# Designing a nanobody against a Terrisporobacter OB-fold protein

The target is an OB-fold protein from Terrisporobacter, and the sequence used here may be just one domain of it.

Target sequence: MFIVLIFISDIFSLSKNVKIEIDVDKLLDAYKKSEYWSDKKYEGKYIKLKAIIWHIDLDEKNNTLSIKLKGNDTYKLEATAYDITPRCIEYIENMYEGKDITIYGNFDREENKFIIYMRYFK

The binder is a nanobody (VHH) of 117 residues, numbered sequentially along the chain rather than by an antibody scheme.

Starting design: QVQLVESGGGLVQSGDSLRLSCTASGRTVRSALMGWYRQAPGKRRELVADIFRVGTIRYADSVKGRFTISRDNTKDTVYLQMNSLKPEDTAVYYCNADYVDEDDGYWGKGTQVTVSS

Here is the predicted structure of the unmutated complex.
């Protein structure tokens, strides 16, 4: 089941033909080997990331969902969606710590923090 | 300040069992994501098992069915029961605690597990 976090007219384009698919463990390993080459490959790119939910923070007042994803001893990961629809809030109730999640969004890195501007998840 | 102390490591034969313990002080294990990691010589530290605050448990594929993680919140202790040990399980085993309100996790100093063939 695909859950669109923002109002979008074409859900198919968000998930189809994503060039960069990676598990969080592989992403973390790549950055430990070389931040320079990993930034060239991932920073600013739209990615499909398979990860594990660590913590869920829902700000209903501002329609913002933030998910801390399980990282490692060096890097922390957070996926954030702004302007989520009211209907998406009901699906968030089925999320829990330790659950697998696939996140689609634009990747950015600030020092040891990875930020995914999340468009879509399943 | 959280401190984690591992115990229960040792030298055993292939097929043996060991039980590791990790006792926390400073903060309760109840509010942490608690995990066991291991590092063999020349290899990267890898996840073995973790237990989330809500009770969800995850295992590495290489240990699933042989190892069991558990938590005793009254003793602030996390356990790793290791059955059917293999030489490839030889490593230093580390306890880790992650708290949602802290940027850095806490690590124990580790306990050596050596499995001879």
């Amino acid at each position: 089941m695909f859950i669109v976090l923002i109002f979008i007219s074409d859900i198919f384009s968000l998930s189809k033909n994503v060039k960069i698919e990676i598990d969080v463990d592989k992403l973390l390993d790549a950055y430990k080997k070389s931040e320079y080459w990993s930034d060239k490959k991932y920073e600013g790119k739209y990615i499909k990331l398979k990860a594990i939910i660590w913590h869920i923070d829902l700000d209903e007042k501002n329609n913002t969902l933030s998910i801390k994803l399980k990282g490692n001893d060096t890097y922390k990961l957070e996926a954030t969606a702004y302007d989520i629809t009211p209907r998406c809030i009901e699906y968030i109730e089925n999320m829990y710590e330790g659950k697998d999640i696939t996140i689609y969004g634009n990747f950015d890195r600030e020092e040891n923090k990875f930020i995914i501007y999340m468009r879509y998840f399943k | 300040q959280v401190q984690l102390v591992e115990s229960g490591g040792g030298l055993v034969q292939s097929g043996d069992s060991l039980r590791l313990s990790c006792t926390a002080s400073g903060r309760t294990v109840r509010s942490a994501l608690m995990g066991w990691y291991r590092q063999a010589p020349g290899k990267r530290r890898e996840l073995v098992a973790d237990i989330f605050r809500v009770g969800t448990i995850r295992y590495a594929d290489s240990v699933k069915g042989r190892f069991t993680i558990s938590r005793d919140n009254t003793k602030d202790t996390v356990y790793l029961q290791m059955n059917s040990l293999k030489p490839e399980d030889t490593a230093v085993y580390y306890c880790n605690a992650d708290y949602v309100d802290e940027d850095d996790g806490y690590w124990g100093k580790g306990t050596q597990v050596t499995v001879s063939s």

The site centres on the target's strand from I52 to H55. Around it lie the stretch from E97 to D100 and the stretch from K68 to K76, with a helix bearing K32 at the edge. In the starting design, CDR2 lies across the target's W54, E97 and G98, CDR3 reaches toward its H55, K68 and K76, and framework residues meet its K70 and D73.

All structures and binding changes here come from a computational model judging predicted interfaces, and none is measured. Every edit is to the binder, and each variant is built on the running best and compared with it.

## The CDR loops around the target's W54

Y99V/V100H changes neighbouring CDR3 residues. The binder's Y99 only grazes the target's W54, while V100 rests against W54 and H55 and hydrogen-bonds through its backbone to K68. Modelled in complex with the target, this variant is seemingly a weaker binder, and the starting design stays. No reliable pose emerges. Histidine may be too large or polar for the valine's place, though the lost tyrosine could matter too.

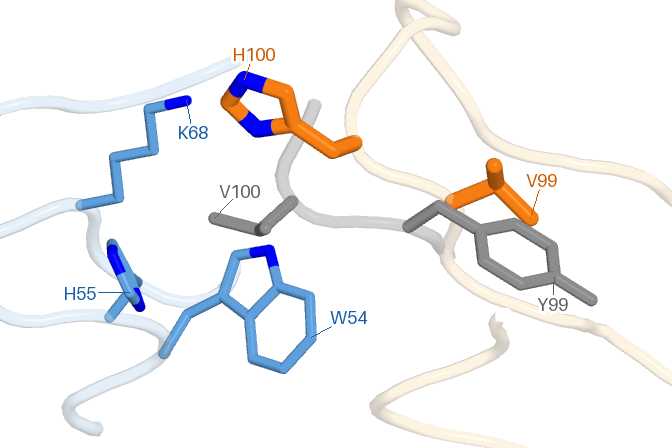
Y99V/V100H is laid onto the earlier pose near the target's W54, H55 and K68, with old side chains gray, new ones orange and target residues blue. Only one of the repeated predictions is pictured each time, with dashes for its possible hydrogen bonds; the description keeps to bonds found in a majority of the models.

T56I/Y99F removes a hydroxyl from each of two loops. In CDR2, T56 hydrogen-bonds to the backbone of the target's E97 and lies against G98, while Y99 has only its light touch on W54. The mutant should bind less avidly than the running best and is set aside. Its placement is uncertain. Isoleucine cannot make the threonine's side-chain hydrogen bond, which is a plausible cost, but the edits are not separated.

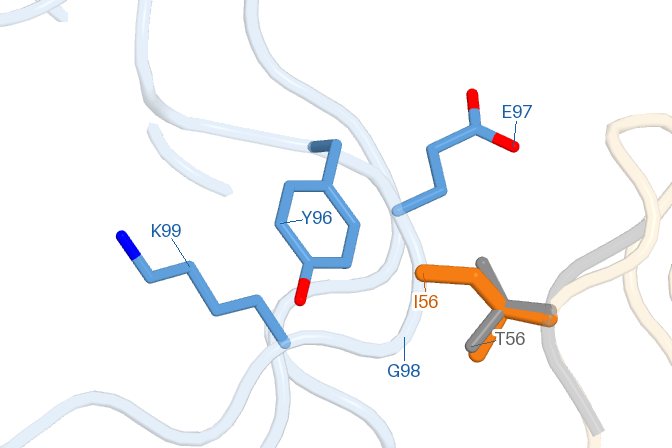
T56I is overlaid on the earlier pose beside the target's Y96, E97, G98 and K99.

R53Y replaces a CDR2 arginine that leans on the target's W54, hydrogen-bonds to H55 and forms a salt bridge with E97. Due to R53Y, the interaction is predicted to be undermined, so the arginine stays. The model cannot settle on a complex. Tyrosine could still cover a ring, but it probably lacks the charge and flexible reach to serve both H55 and E97.

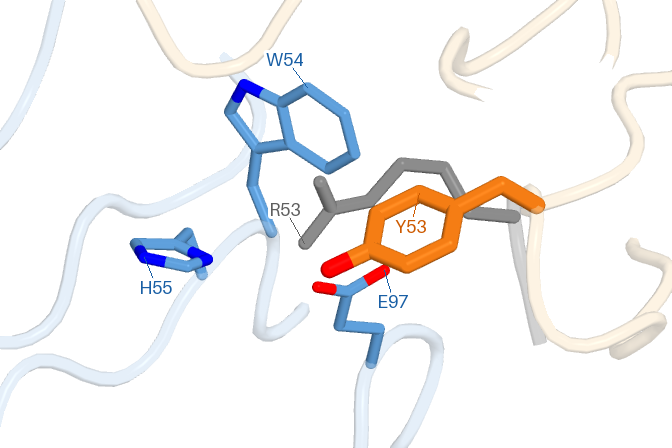
R53Y is placed on the earlier pose among the target's W54, H55 and E97.

L33H/D103E alters CDR1 and CDR3. The binder's L33 sits against the target's W54 and K70, and the backbone of D103 hydrogen-bonds to K76. Against the running best, the pair is predicted to leave a poorer binder and is not kept. The pose is again unreliable. A polar ring may fit badly where leucine meets the tryptophan and lysine, although either edit could be responsible.

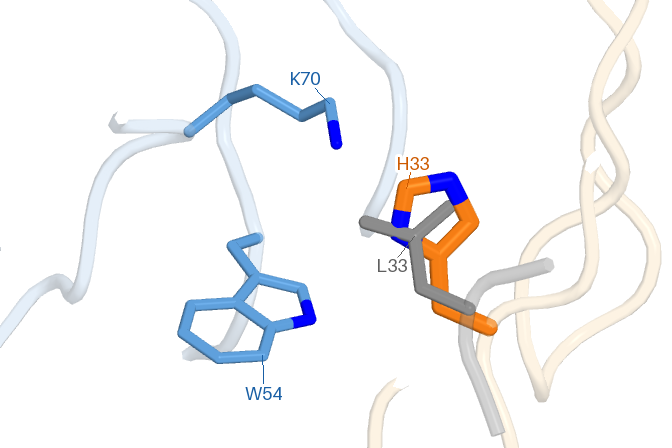
L33H is shown with the target's W54 and K70.

## CDR2 along the target's E97 and G98

V54N changes a CDR2 valine whose contact is with the target's E97. The modelled variant is seemingly a stronger binder and becomes the running best. The binder's N54 still lies against E97 and now hydrogen-bonds to its backbone. The neighbouring R53 engages E97 more closely, and framework R45 reaches the target's D73. Meanwhile the binder's T56 loses its bond to the E97 backbone, and R58 no longer rests against G98. An amide probably suits this exposed, polar loop better than a hydrocarbon side chain does.

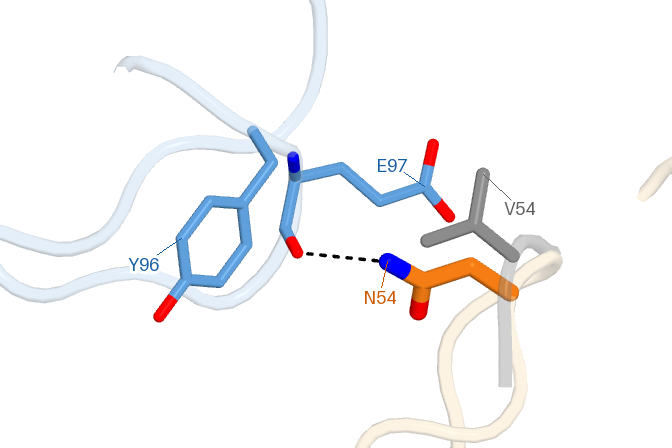
V54N is shown beside the target's Y96 and E97.

A32M/R53L puts hydrophobic residues into CDR1 and CDR2. The binder's A32 just brushes the target's W54, whereas R53 touches W54, bonds to H55 and holds E97 through both backbone and charge. The mutant should bind far less avidly than the running best and is dropped. No dependable complex is found. Leucine can replace none of the arginine's polar side-chain contacts, and methionine may add crowding.

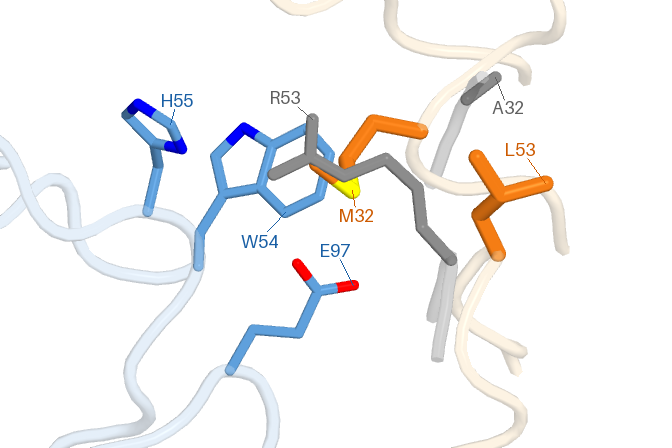
A32M/R53L is superimposed on the earlier pose near the target's W54, H55 and E97.

R58K/D103E keeps the charge at both positions. In CDR2, R58 lies against the target's I52, hydrogen-bonds to the G98 backbone and pairs with D100. The binder's D103 by now only skims K76. With these edits the modelled interaction is reinforced, and both are carried forward. K58 keeps the arginine's contacts, E103 remains marginal, and framework Y37 settles against the target's N72 and D73. The edited residues' own contacts do not explain the gain, and neither edit can take sole credit.

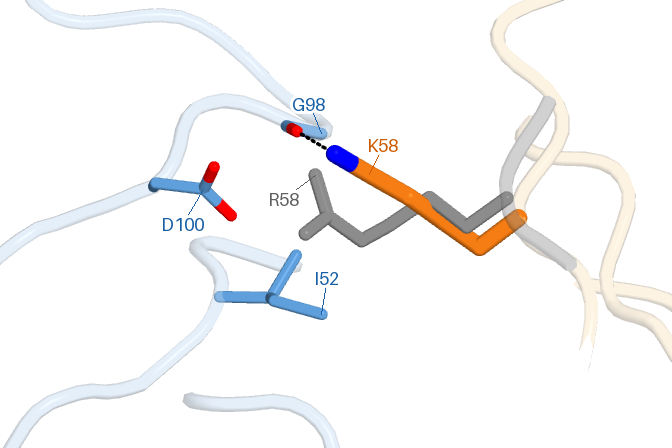
R58K is shown with the target's I52, G98 and D100.

## From the target's W54 toward K70 and K76

A32S/D98Q changes the binder's A32, at the fringe of the target's W54, and CDR3's D98, which in the running best forms a salt bridge with K76. The pair is predicted to give a poorer binder and is not adopted. S32 makes no lasting contact, Q98 lies against W54 instead of pairing with K76, and the binder's Y37 leaves the target's N72. The serine, the glutamine's length and the altered charge are all possible causes.

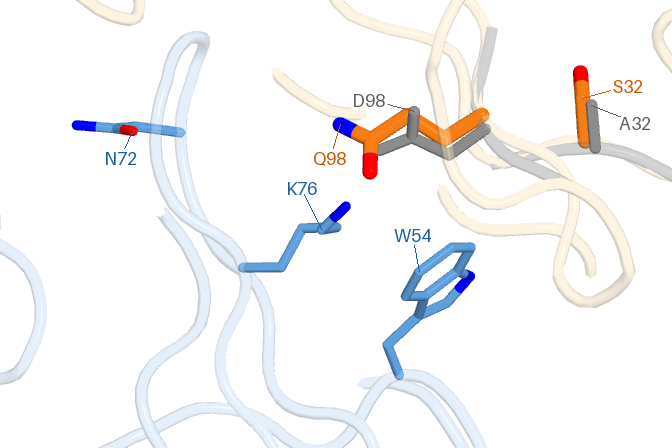
A32S/D98Q is shown with the target's W54, N72 and K76.

L33F/F52D edits two residues that share the target's W54. The binder's L33 also touches K70, and CDR2's F52 spans I52, W54, E97 and G98. In the model this variant is seemingly a much weaker binder, so the running best stands. It has no trustworthy pose. Aspartate would strip away a broad nonpolar surface and put a negative charge near the target's E97, while the larger ring at binder position 33 may not fit.

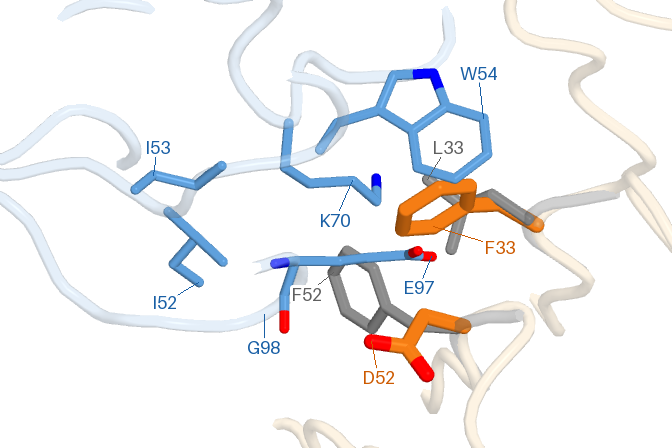
L33F/F52D is laid over the earlier pose among the target's I52, I53, W54, K70, E97 and G98.

V100T swaps a methyl for a hydroxyl on the CDR3 valine that rests against the target's W54 and H55. The mutant should bind less avidly than the running best, and valine is retained. T100 touches the same residues, so no missing contact explains the result. Since the shapes are so alike, the likely cost is a hydroxyl that is partly shielded from water without gaining a partner.

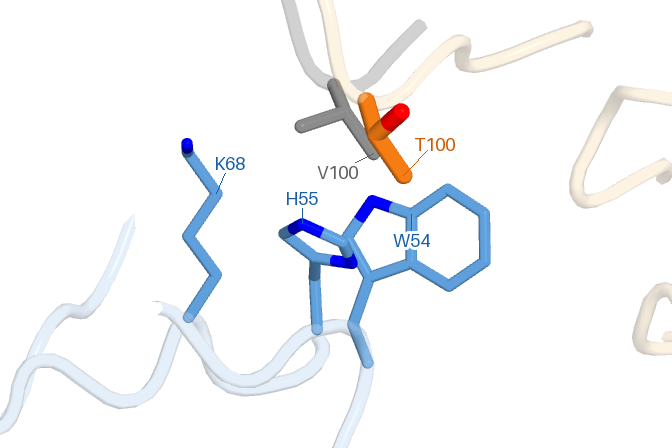
V100T is shown beside the target's W54, H55 and K68.

R53I exchanges the arginine that links the target's W54, H55 and E97 for a branched hydrophobic residue. Due to this edit, the predicted interaction is severely undermined, and the variant is discarded. I53 keeps only a faint touch on E97. The binder's N54 gains a bond from its backbone to E97, but framework R44 loses its bond to the backbone of the target's K32. With no second edit involved, this is good evidence that the site favors arginine's long, charged side chain.

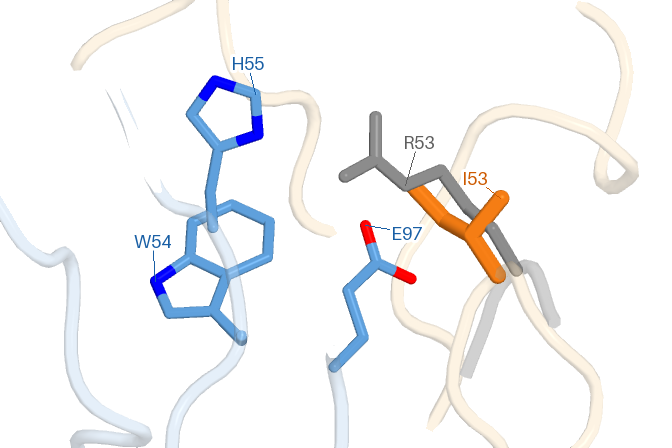
R53I is shown with the target's W54, H55 and E97.

F52W/N54V enlarges the ring that covers the target's I52, W54, E97 and G98, and restores valine where the binder's N54 bonds to the E97 backbone. Against the running best, it is predicted to leave a far poorer binder and goes no further. The model gives no clear placement. Reversing V54N presumably gives up its benefit, and tryptophan may also be too large, though its share is unknown.

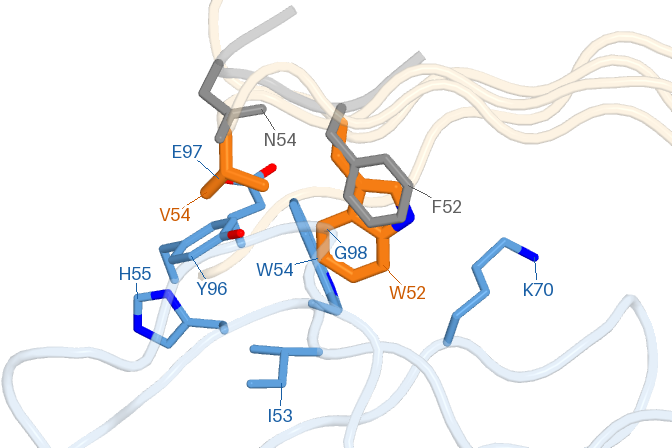
F52W/N54V is overlaid on the earlier pose near the target's I53, W54, H55, K70, E97 and G98.

D98N/E103Q turns two CDR3 acids into their amides. The binder's D98 has the salt bridge to the target's K76, which E103 hardly reaches. The modelled variant is seemingly a stronger binder and becomes the running best. N98 lies against the target's W54, and the backbone of Q103 hydrogen-bonds to K76. The salt bridge is therefore dispensable in this combination. Neutral residues may let the loop sit more comfortably near a surface that has acids of its own, but the gain belongs to the pair.

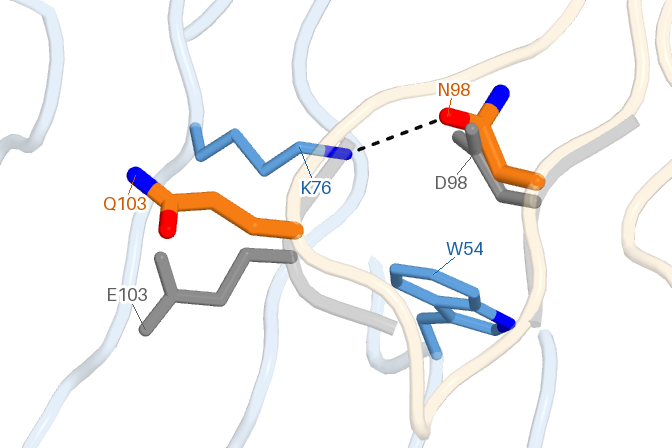
D98N/E103Q is shown with the target's W54 and K76.

V100M/G105I adds bulk to CDR3, where V100 meets the target's W54 and H55 and G105 only grazes K76. The mutant should bind much less avidly than the running best and is not kept. No convincing pose is obtained. Methionine may overfill the valine's space, and replacing glycine may restrict the turn of the loop.

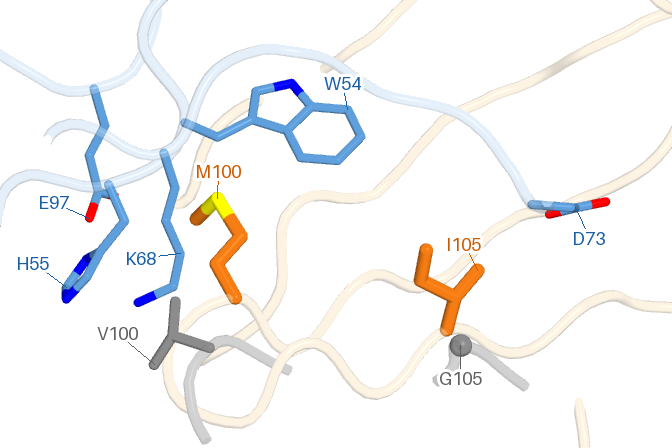
V100M/G105I is shown near the target's W54, H55, K68, D73 and E97.

## The CDR2 face over the target's I52, W54 and K70

F52Y adds a hydroxyl to the ring that now touches the target's I52, W54, K70, E97 and G98. Due to F52Y, the interaction is predicted to be weakened, and phenylalanine stays. Y52 keeps most of these contacts but loses K70, and framework R45 loses its salt bridge with the target's D73. The hydroxyl finds no hydrogen-bond partner on the target and may nudge the binder out of a close fit.

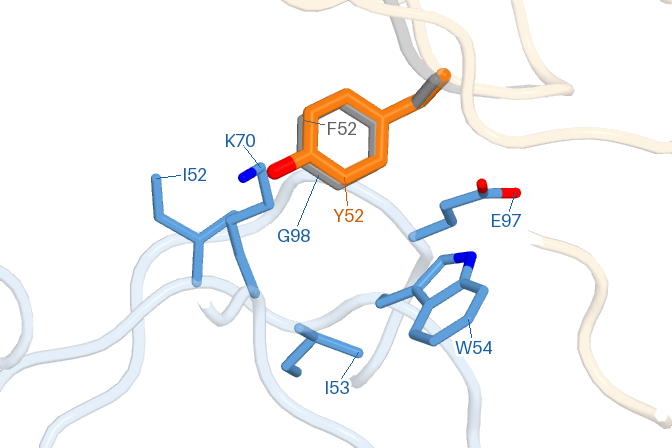
F52Y is shown among the target's I52, I53, W54, K70, E97 and G98.

F52Y/N98D combines that same ring edit with a return to aspartate at the binder's N98, which lies against the target's W54. Against the running best, it is predicted to give a poorer binder and is set aside. Y52 loses both I52 and K70, and D98 stays by W54 without recovering the K76 salt bridge. The binder's K58 and V100 gain contacts, while R45, R53 and N54 lose some. Restoring the acid evidently does not rescue the tyrosine.

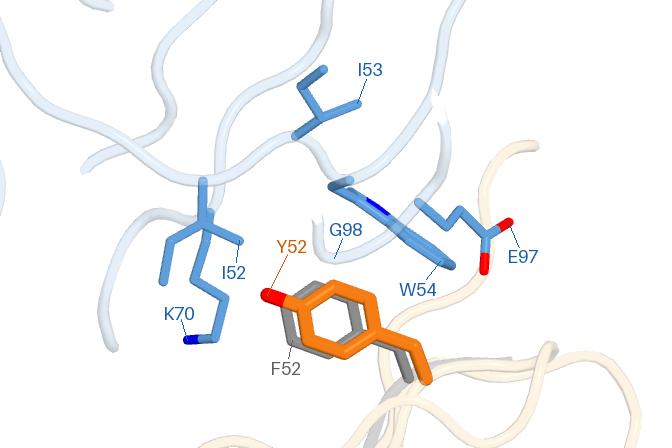
The F52Y edit of this pair is shown with the target's I52, I53, W54, K70, E97 and G98.

F52L/Y99N removes two aromatic rings from the binder: F52, with its broad contact around the target's W54, and Y99, which only brushes that residue. As modelled, the variant is seemingly a far weaker binder, and neither edit is retained. Its position on the target is unresolved. Leucine probably covers too little of the patch, although Y99 could also help shape CDR3.

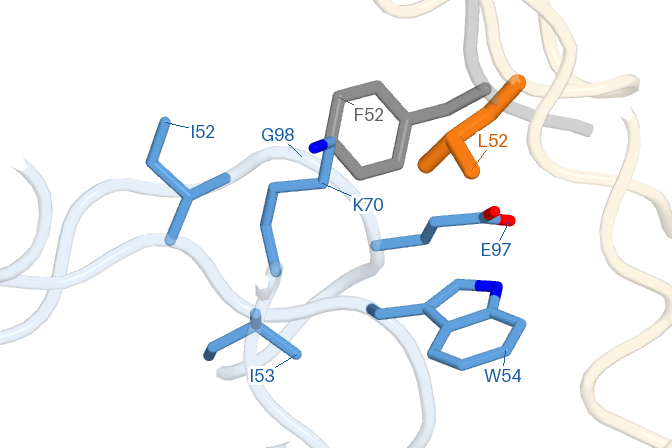
F52L is placed on the earlier pose among the target's I52, I53, W54, K70, E97 and G98.

R53N/V100M changes both binder residues that meet the target's H55. R53 bonds to H55 and the W54 backbone and pairs with E97, while V100 lies against W54 and H55. The mutant should bind far less avidly than the running best and is dropped. No firm pose is found. Asparagine is polar but probably too short, and it has no charge to offer E97. Methionine may contribute as well, though it is never tested alone.

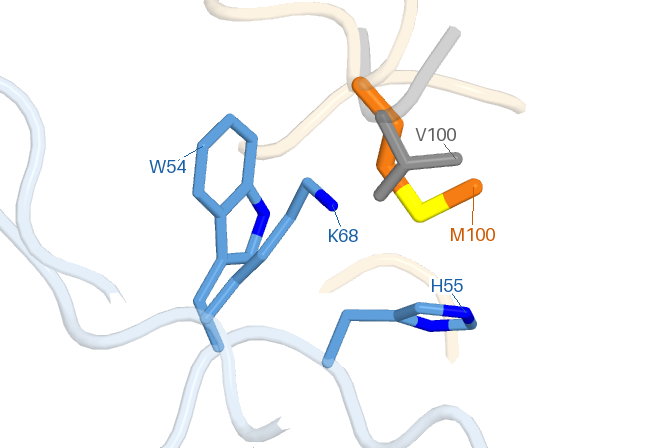
V100M is shown beside the target's W54, H55 and K68.

D50I replaces the CDR2 aspartate that lies against the target's K70 and forms a salt bridge with it. Due to D50I, the computed interaction is badly undermined, so the aspartate stays. The model cannot place this variant reliably. The likely reason is that K70, flanked by the binder's L33 and F52, would be partly buried without a countercharge.

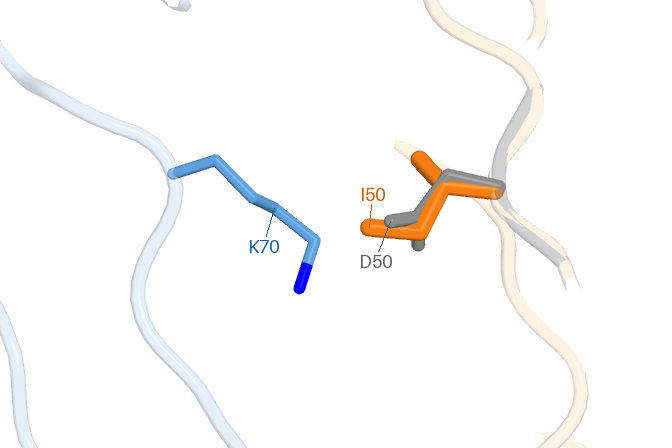
D50I is superimposed on the earlier pose next to the target's K70.

## The resulting interface

The overall best is the design reached with D98N/E103Q, which differs from the start by V54N/R58K/D98N/D103Q. It is predicted to bind far better than the starting design, and its modelled interface is moderately confident.

Final design: QVQLVESGGGLVQSGDSLRLSCTASGRTVRSALMGWYRQAPGKRRELVADIFRNGTIKYADSVKGRFTISRDNTKDTVYLQMNSLKPEDTAVYYCNANYVDEQDGYWGKGTQVTVSS

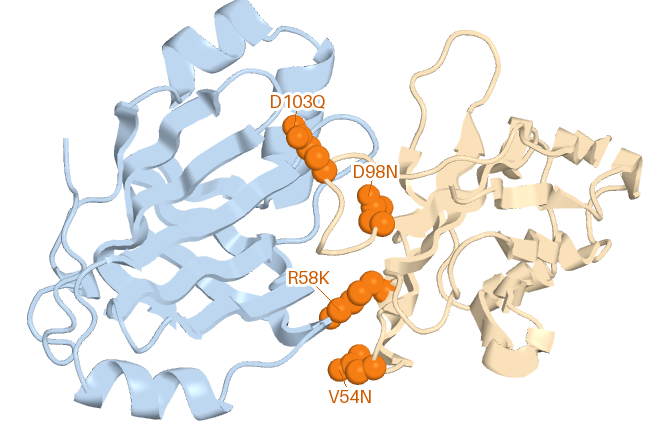
The whole final complex is shown with the target pale blue, the binder pale orange and the side chains that differ from the start as orange spheres.

## What the target wants

The predictions favor a close nonpolar cover over the target's W54, bordered by well-matched charges. The binder's F52 forms the centre of that cover, with L33 and V100 alongside. Single edits support phenylalanine over tyrosine at position 52 and valine over threonine at 100. The case for L33, and against other sizes at 52 and 100, rests on paired edits.

Around the cover, the predictions favor the binder's D50 opposite the target's K70, R53 reaching H55 and E97, and N54 bonding to the E97 backbone. The binder's K58 pairs with the target's D100, and neutral N98 and Q103 suit CDR3, though these choices are supported only in combination. Framework Y37, R44, R45 and W107 extend the modelled interface toward the target's K70, D73 and K32, but are untested.

The clearest things to avoid are removing the charge at binder position 50 or 53 and adding a hydroxyl at 52 or 100. Every variant that edits the binder's A32, Y99 or G105 is also predicted to bind less well, always alongside another edit, so their light contact with the target is no assurance that they are free to change.